The surface that the binder covers runs along a helix and the adjacent edge of a β-sheet in a Roadblock/LAMTOR2 domain-containing protein from Chloroflexota. Its helical part is largely hydrophobic, and the edge strand offers backbone groups with which another strand can pair. Every structure and binding effect described here is computed, and none is measured.

The target sequence is: MAEMTFEETLERINSEGNFRASVLASSDGLPIAAAASPYDPELTAAMVGLLRSVAQQTRTQVGMAQLDEVSLRATDRLRLICRCFQIDGEDFILAVLVPREQRYYRKITNRALRELRSAWRSMTGS

The starting design, a 64-residue minibinder, is: DDDEKRERIVMTLEEFLAILIEQQRRSGGDDEDDEEEELFEEIVAHLRRLFPNGIEVEIVFRNN

In silico complex, binder last:
């Protein structure tokens, strides 16, 4: 059996965390993998666009190496959470749309980061 | 280090976007990337439609 793909990991965390969408992207904000939103294509497009905005901000000297999380909080509904991380010196962003009641998104995404690292290393021959 | 002491910046979406636009203008030699501005404006319109009551942006930095 092959290891889980990026998309399979993203689909799993959406189910575990009740996330409305998830995207793995390079630091340039270009999507590498996405679990398509089961709810709304407009939410997916907004998440990709905000991810690009976050990537542009980090390139203009907010400091990608120092960045932990960027969140976009609607006052009453959803949060867009961008977790910034590195694999072997390369910078990545995991973005998830999180309902307000989900308080354990960091725990769920921490596990996903480990799985995404393993999948990336397998693809690159590490 | 202490999680309570992590550096935080909180702003409105408009403030965040204004910073990005100004930084792009300052850094660009040819500062009219019209396709990029059009895409950016479409993204903002989508965000406003999805979150009509406004959005706060929070940026959290890792402590050393």
């Amino acid at each position: 059996m092959a290891e889980m793909t990026f998309e399979e990991t993203l689909e799993r965390i959406n189910s575990e965390g009740n996330f409305r969408a998830s995207v793995l992207a390079s630091s340039d904000g270009l999507p590498i993998a996405a679990a398509a939103s089961p709810y709304d294509p407009e939410l997916t497009a907004a998440m990709v666009g905000l991810l690009r905005s976050v990537a542009q901000q980090t390139r203009t000297q907010v400091g990608m190496a120092q960045l932990d999380e960027v969140s976009l909080r609607a006052t009453d509904r959803l949060r867009l959470i961008c977790r910034c991380f590195q694999i072997d010196g390369e910078d990545f962003i995991l973005a998830v749309l999180v309902p307000r009641e989900q308080r354990y998104y960091r725990k769920i995404t921490n596990r996903a980061l480990r799985e995404l690292r393993s999948a990336w290393r397998s693809m690159t021959g590490s | 280090d202490d999680d309570e002491k992590r550096e935080r910046i909180v702003m409105t979406l408009e403030e965040f976007l204004a910073i990005l636009i100004e930084q792009q203008r300052r850094s660009g030699g040819d500062d009219e990337d019209d396709e990029e501005e059009e895409l950016f404006e479409e993204i903002v319109a989508h965000l406003r439609r999805l979150f009509p009551n406004g959005i706060e942006v929070e940026i959290v930095f890792r402590n050393n």

In the starting model, the binder's second strand, from Glu56 to Arg62, pairs with the target's edge between Gln66 and Arg73, while its two helices lie against the target helix. Each mutant is made from the best design so far, the incumbent, and compared with it. Edits always refer to binder positions.

L47I makes predicted binding much stronger. Leu47, in the binder's second helix, only grazes target Leu72, whereas Ile47 rests against target Met47. The whole binder also shifts: its Ile9 reaches target Thr58 and its Phe16 settles on target Leu51 and Val54, while its Leu20 leaves target Gln57. Isoleucine is as hydrophobic as leucine but branches closer to the backbone, and this difference in shape plausibly allows a closer fit along the target helix. The mutant becomes the incumbent.

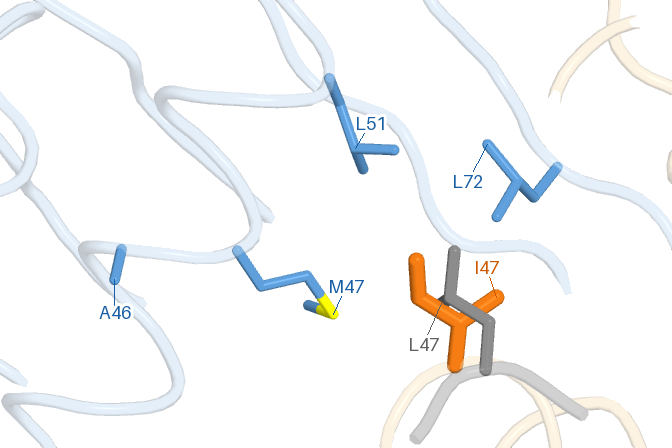
The L47I edit near target Ala46, Met47, Leu51 and Leu72, with the old side chain in gray, the new one in orange and target residues in blue. Each close-up shows one of several predicted models, with close polar atoms joined by dashes; the discussion ignores those that don't recur across predictions.

I55T/E58Q ranks far higher than the incumbent. In the loop before the binder's second strand, Ile55 makes a backbone hydrogen bond to target Arg73 and touches Thr75; the smaller, more polar Thr55 lies against target Leu72 and Arg73 instead. Gln58 keeps the backbone pairing of Glu58 with target Ser71, but trades a salt bridge to Arg73 for simple packing. Binder Glu56 also loses its salt bridge to that arginine, while Phe16 gains contact with target Val70. Improved packing may outweigh the lost charge pairs, although neither edit can be credited separately. Both are carried forward.

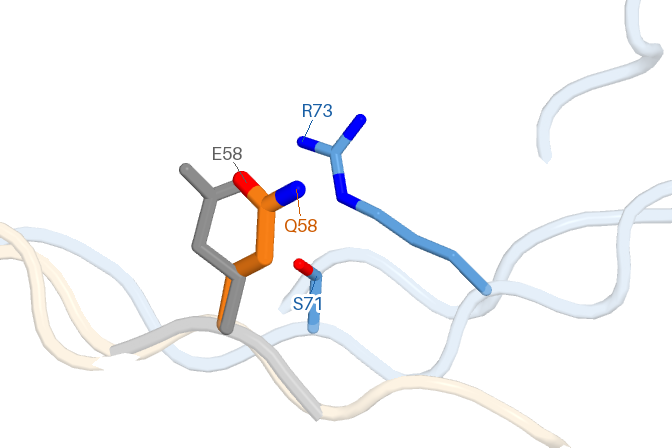
The E58Q edit beside target Ser71 and Arg73.

The calculation favors R6Y/I19L/F51Y. Tyr6, in the binder's first strand, removes a positive charge from the vicinity of target Arg106 but makes little contact itself. Leu19, in the first helix, only brushes the target Val54 on which Ile19 rests. In the loop after the second helix, Tyr51 keeps the contacts of Phe51 with target Leu72 and Leu80, adds Arg77, and hydrogen-bonds to the backbone of Leu78 and Leu80. Relief of repulsion and the added loop contacts are both possible causes. All three edits join the incumbent.

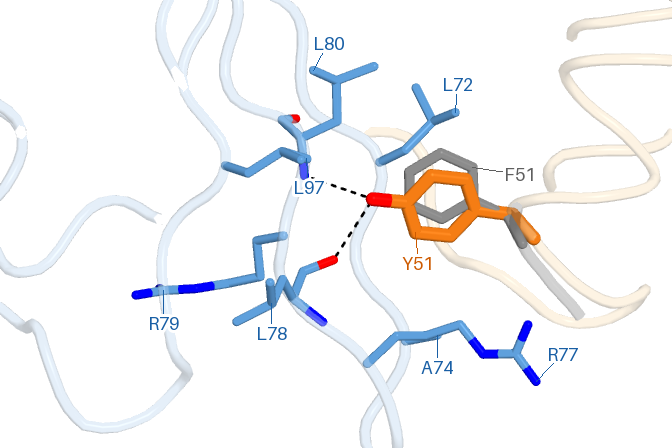
The F51Y edit among target Leu72, Ala74, Arg77, Leu78, Arg79, Leu80 and Leu97.

With L13Q/L20M/P52M, predicted binding is much weaker. Leu13, in the binder's first helix, covers target Leu72, but the polar Gln13 finds no lasting partner. Met52 likewise gives up the contact of Pro52 with target Arg77, and the neighboring Tyr51 loses its hold on Arg77 and the Leu78 backbone. Met20 keeps target Val54 and adds Leu50. The likelier costs are therefore the loss of a hydrophobic contact and of a proline that stiffens the loop, and the incumbent stays.

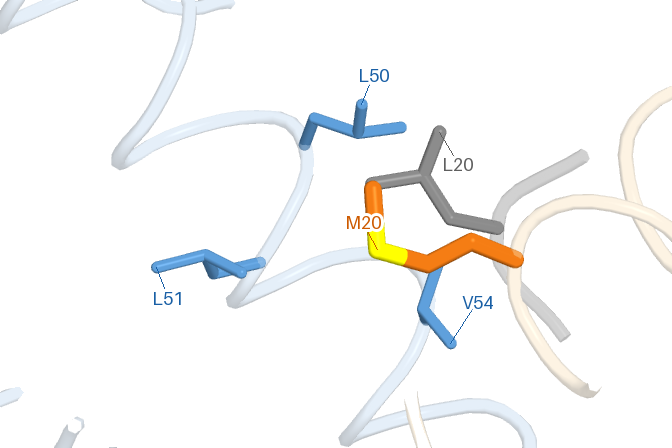
The L20M edit near target Leu50, Leu51 and Val54.

E56Q/I59M/R62N ranks about level with the incumbent and is not adopted. All three edits lie in the binder's pairing strand. Gln56 and Asn62 preserve the backbone bonds to target Arg73 and Gln66, although the salt bridge from Arg62 to target Asp68 disappears. Met59 covers target Ala55 and Thr58, as Ile59 does, and also reaches Val70. Strand pairing uses main-chain atoms, which may explain this tolerance.

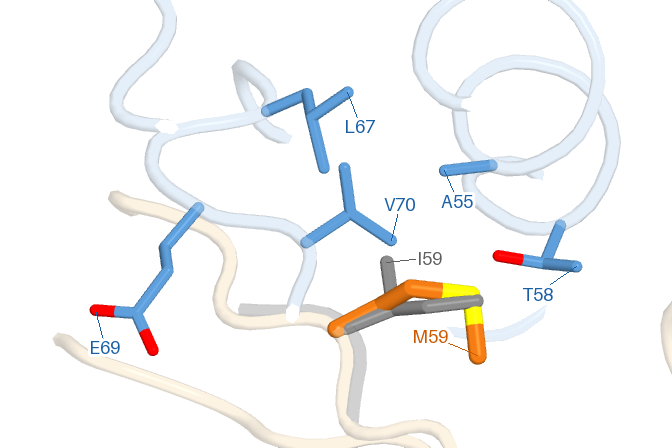
The I59M edit with target Ala55, Thr58, Leu67, Glu69 and Val70.

Q58R leaves predicted binding essentially unchanged. Like Gln58, Arg58 pairs with the backbone of target Ser71 and lies against Arg73, now bringing two positive charges together. Long, flexible side chains can turn their charged ends toward water, which may soften the repulsion. The incumbent keeps Gln58.

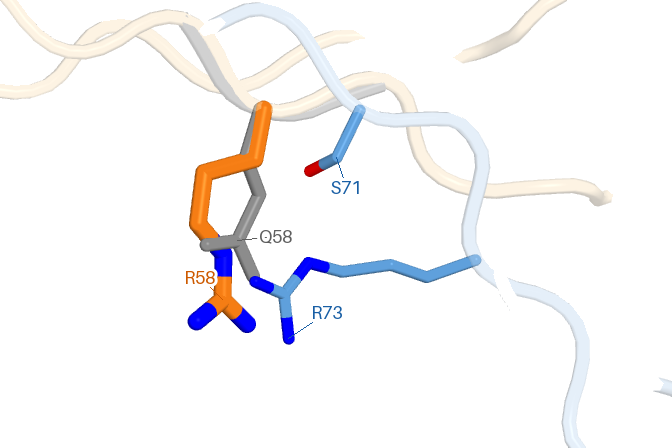
The Q58R edit beside target Ser71 and Arg73.

The calculation neither favors nor disfavors Q23R/E56I, and the incumbent stands. Gln23, in the binder's first helix, hydrogen-bonds to target Ser53 and Gln57; Arg23 loses these bonds but still leans on Val54 and Gln57. Ile56 maintains the backbone bond to target Arg73. Elsewhere, binder Glu7 gains a salt bridge to target Arg59. Either the hydrogen bonds of Gln23 contribute little or the other changes offset their loss.

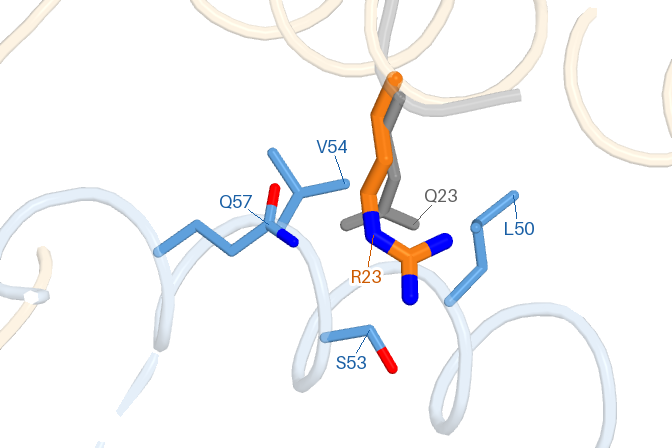
The Q23R edit facing target Leu50, Ser53, Val54 and Gln57.

H46F/Y51F is about as likely to bind as the incumbent, by the model, and does not replace it. In the binder's second helix, Phe46 meets the same target residues as His46, namely Tyr39, Leu43 and Met47. Phe51 remains on target Leu72 and Leu80, but loses Arg77 and, lacking a hydroxyl, the hydrogen bonds to the target backbone. Those bonds thus appear dispensable, which cautions against crediting them with the gain from R6Y/I19L/F51Y.

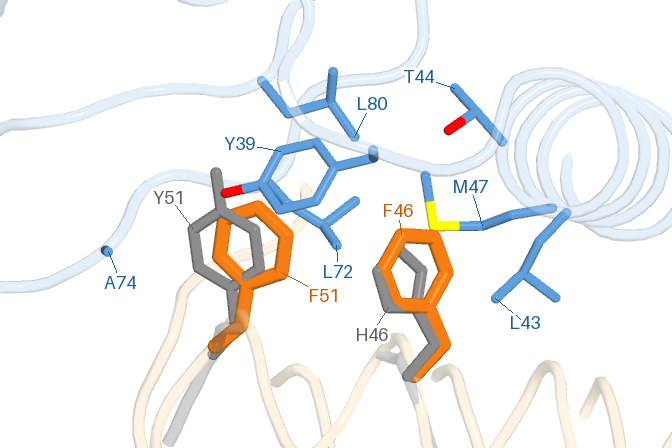
The H46F and Y51F edits with target Tyr39, Leu43, Thr44, Met47, Leu72, Ala74 and Leu80.

R62Y makes no appreciable difference to the ranking. Tyr62 retains the backbone bond to target Gln66 and gives up the salt bridge to Asp68, while binder Asn63 picks up contact with target Ala65. As with Asn62, the result suggests that this charge pair at the end of the strand is optional. The edit is not kept.

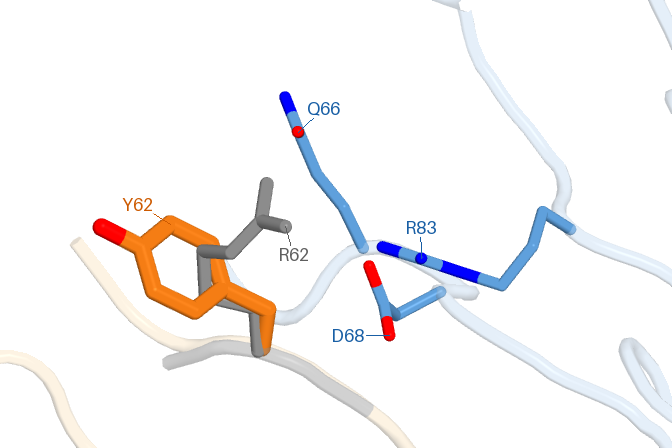
The R62Y edit near target Gln66, Asp68 and Arg83.

On its own, E56I is predicted neither to strengthen nor to weaken binding. Glutamate and isoleucine make the same backbone bond to target Arg73, so the main chain seems to do the work at this position. Glu56 remains in the incumbent.

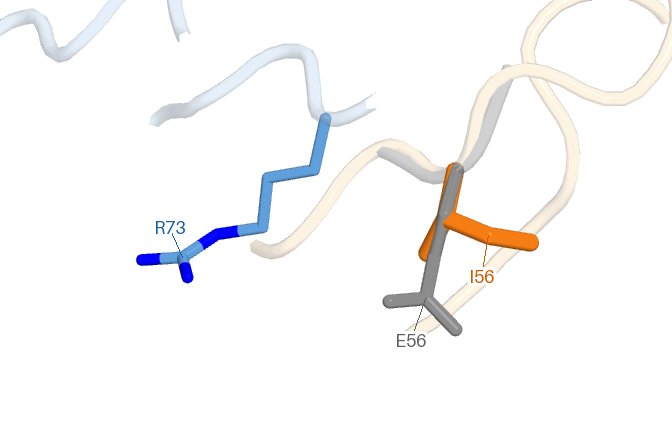
The E56I edit beside target Arg73.

Q23N/I59F is disfavored by the calculation and set aside. The shorter Asn23 still hydrogen-bonds to target Gln57 but no longer reaches Ser53 or Val54. Phe59 touches target Ala55, Thr58 and Val70, just as Met59 does, yet binder Phe16 loses target Ala55 and Tyr51 loses target Leu80. A rigid ring at position 59 may crowd its neighbors where a flexible chain fits, though the reduced reach at position 23 could equally be responsible.

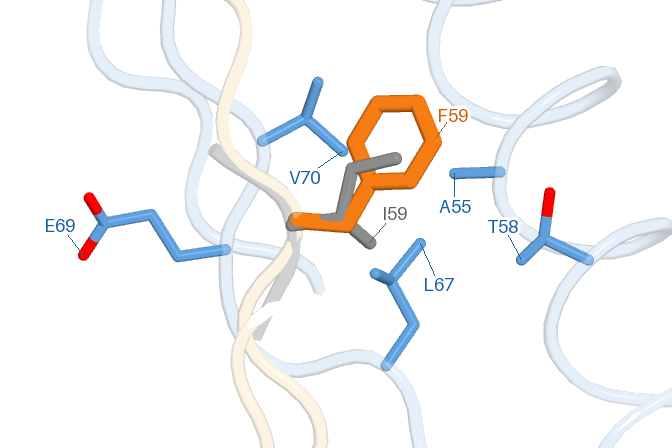
The I59F edit with target Ala55, Thr58, Leu67, Glu69 and Val70.

H46F alone ranks much as the incumbent does and is not retained. Either ring lies against target Tyr39, Leu43 and Met47, suggesting that the polar nitrogens of histidine matter little here. Binder Leu50 loses contact with target Met47, at no evident cost.

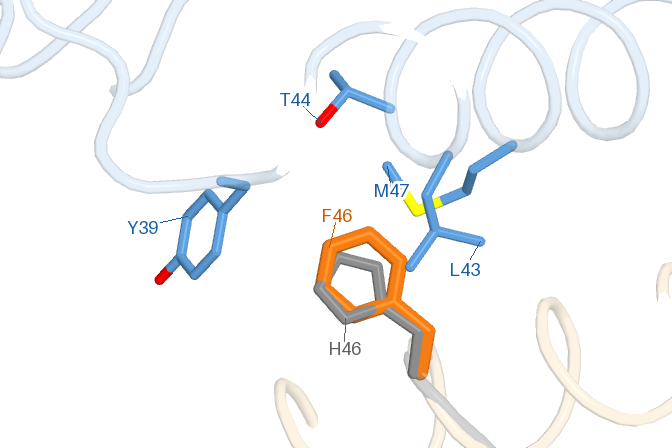
The H46F edit against target Tyr39, Leu43, Thr44 and Met47.

L20V/E42D/F61M is predicted to weaken binding. Val20 moves from target Val54 to Ser53, and the shortened Asp42, in the binder's second helix, no longer reaches target Leu43. In the pairing strand, Phe61 nestles among target Arg59, Ala65, Gln66 and Leu67, whereas Met61 touches only Val62. The binder shifts, and despite some new contacts its Ile9 leaves target Thr58 and its Phe16 leaves Leu51 and Ala55. This partly undoes the seating gained with L47I, a plausible reason for the decline. The incumbent is unchanged.

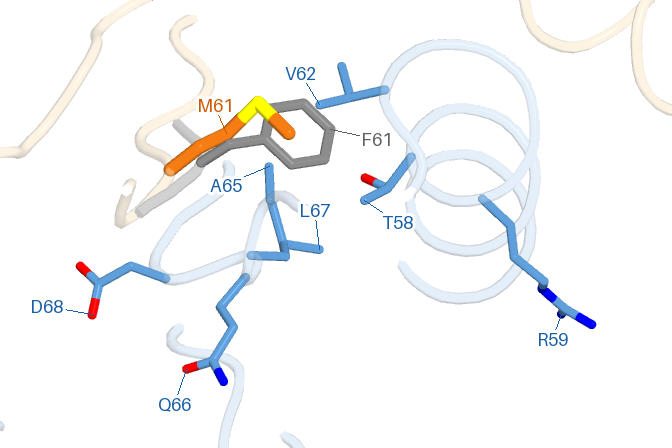
The F61M edit among target Thr58, Arg59, Val62, Ala65, Gln66, Leu67 and Asp68.

I43L/L50V/F61Y ranks lower, so none of its edits is carried forward. In the binder's second helix, Leu43 keeps the contacts of Ile43 with target Ala46, Met47 and Leu50 and adds target Leu43. The smaller Val50 keeps a backbone bond to target Arg77 but lets go of Tyr39 and Met47. Tyr61 occupies the phenylalanine's site and adds hydrogen bonds to the backbone of target Ala55 and Arg59. Meanwhile binder Ile9, Phe16 and His46 lose target Thr58, Ala55 and Met47, respectively. The new polar bonds apparently fail to compensate for looser packing.

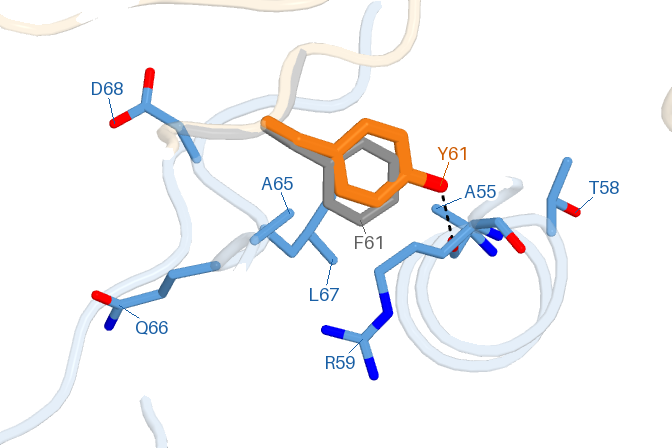
The F61Y edit among target Ala55, Thr58, Arg59, Ala65, Gln66, Leu67 and Asp68.

By the model, I9W/Y51I/F61Y is far less likely to bind. The bulky Trp9, in the binder's first strand, cannot sustain the contact of Ile9 with target Thr58, which binder Ile59 also loses. Ile51 touches target Leu72 and Ala74 but not Arg77 or Leu80, and the tyrosine's hydrogen bonds are gone. Tyr61 again bonds to the target backbone but loses Ala65. Packing deteriorates at both ends of the interface, so no single edit can be blamed. The incumbent holds.

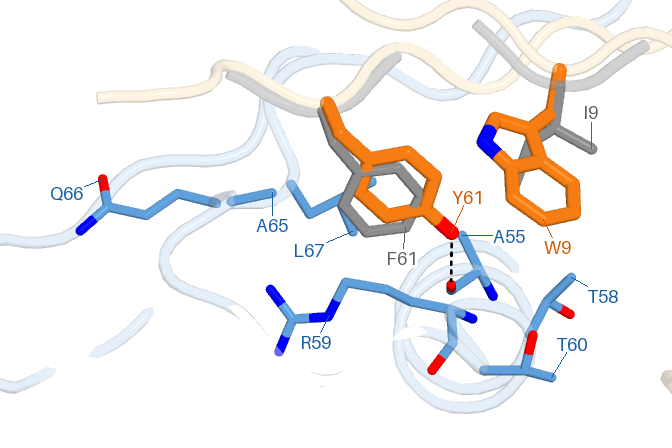
The F61Y and I9W edits with target Ala55, Thr58, Arg59, Thr60, Ala65, Gln66 and Leu67.

Y51L/V60R is strongly disfavored by the calculation and is also dropped. Of the tyrosine's target contacts, Leu51 retains only Leu72, and binder Leu50 loses its backbone bond to target Arg77. Arg60 preserves the strand pairing with target Asp68 and Glu69, but exchanges the packing of Val60 on Glu69 for Asp68 and Arg106, placing like charges together. Repulsion may contribute. However, both mutants with an aliphatic residue at position 51 rank far lower while phenylalanine is tolerated, which suggests that an aromatic ring is needed to span target Leu72 and Leu80.

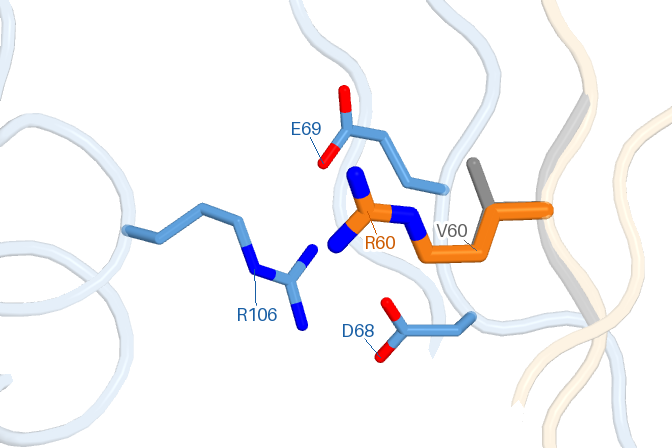
The V60R edit near target Asp68, Glu69 and Arg106.

The best design overall is thus the incumbent established by R6Y/I19L/F51Y, which also carries L47I and I55T/E58Q. It ranks far higher than the starting design, and its interface is predicted with confidence.

Its sequence is: DDDEKYERIVMTLEEFLALLIEQQRRSGGDDEDDEEEELFEEIVAHIRRLYPNGTEVQIVFRNN

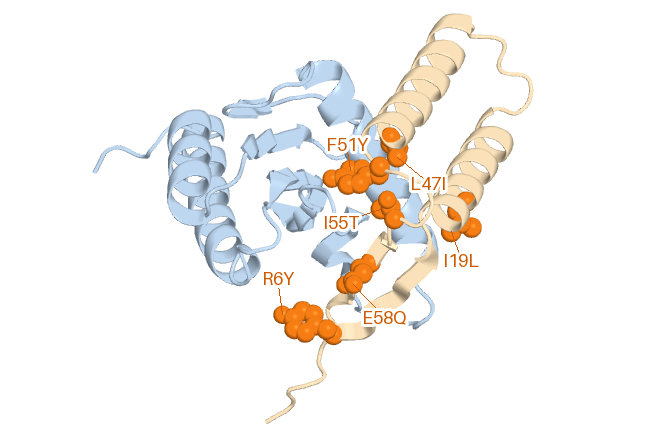
The final complex, with the target in pale blue, the binder in pale orange and the side chains that differ from the start as orange spheres.

For this target, the predictions favor a binder that pairs a strand with the edge from Gln66 to Arg73 and fits hydrophobic side chains closely against the adjoining helix. The clearest single preference is isoleucine over leucine at binder position 47, against target Met47. Combined edits and contacts point to an aromatic ring at position 51, phenylalanine at 16 and 61, aliphatic side chains at 9, 13, 20, 43 and 50, and proline at 52, with threonine at 55 and glutamine at 58 favored as a pair. Position 46 accepts histidine or phenylalanine, and position 59 isoleucine or methionine. Positions 56, 58 and 62 tolerate varied side chains, and salt bridges there appear unnecessary.

Although these edits are seen only in combination, the predictions argue against a polar residue at 13, large rings at 9 or 59, shorter side chains at 20, 23, 42 or 50, an aliphatic residue at 51, replacement of Pro52 or Phe61, and arginine at 60 beside target Arg106. Throughout, the model appears to reward well-seated packing more than additional hydrogen bonds or charge pairs.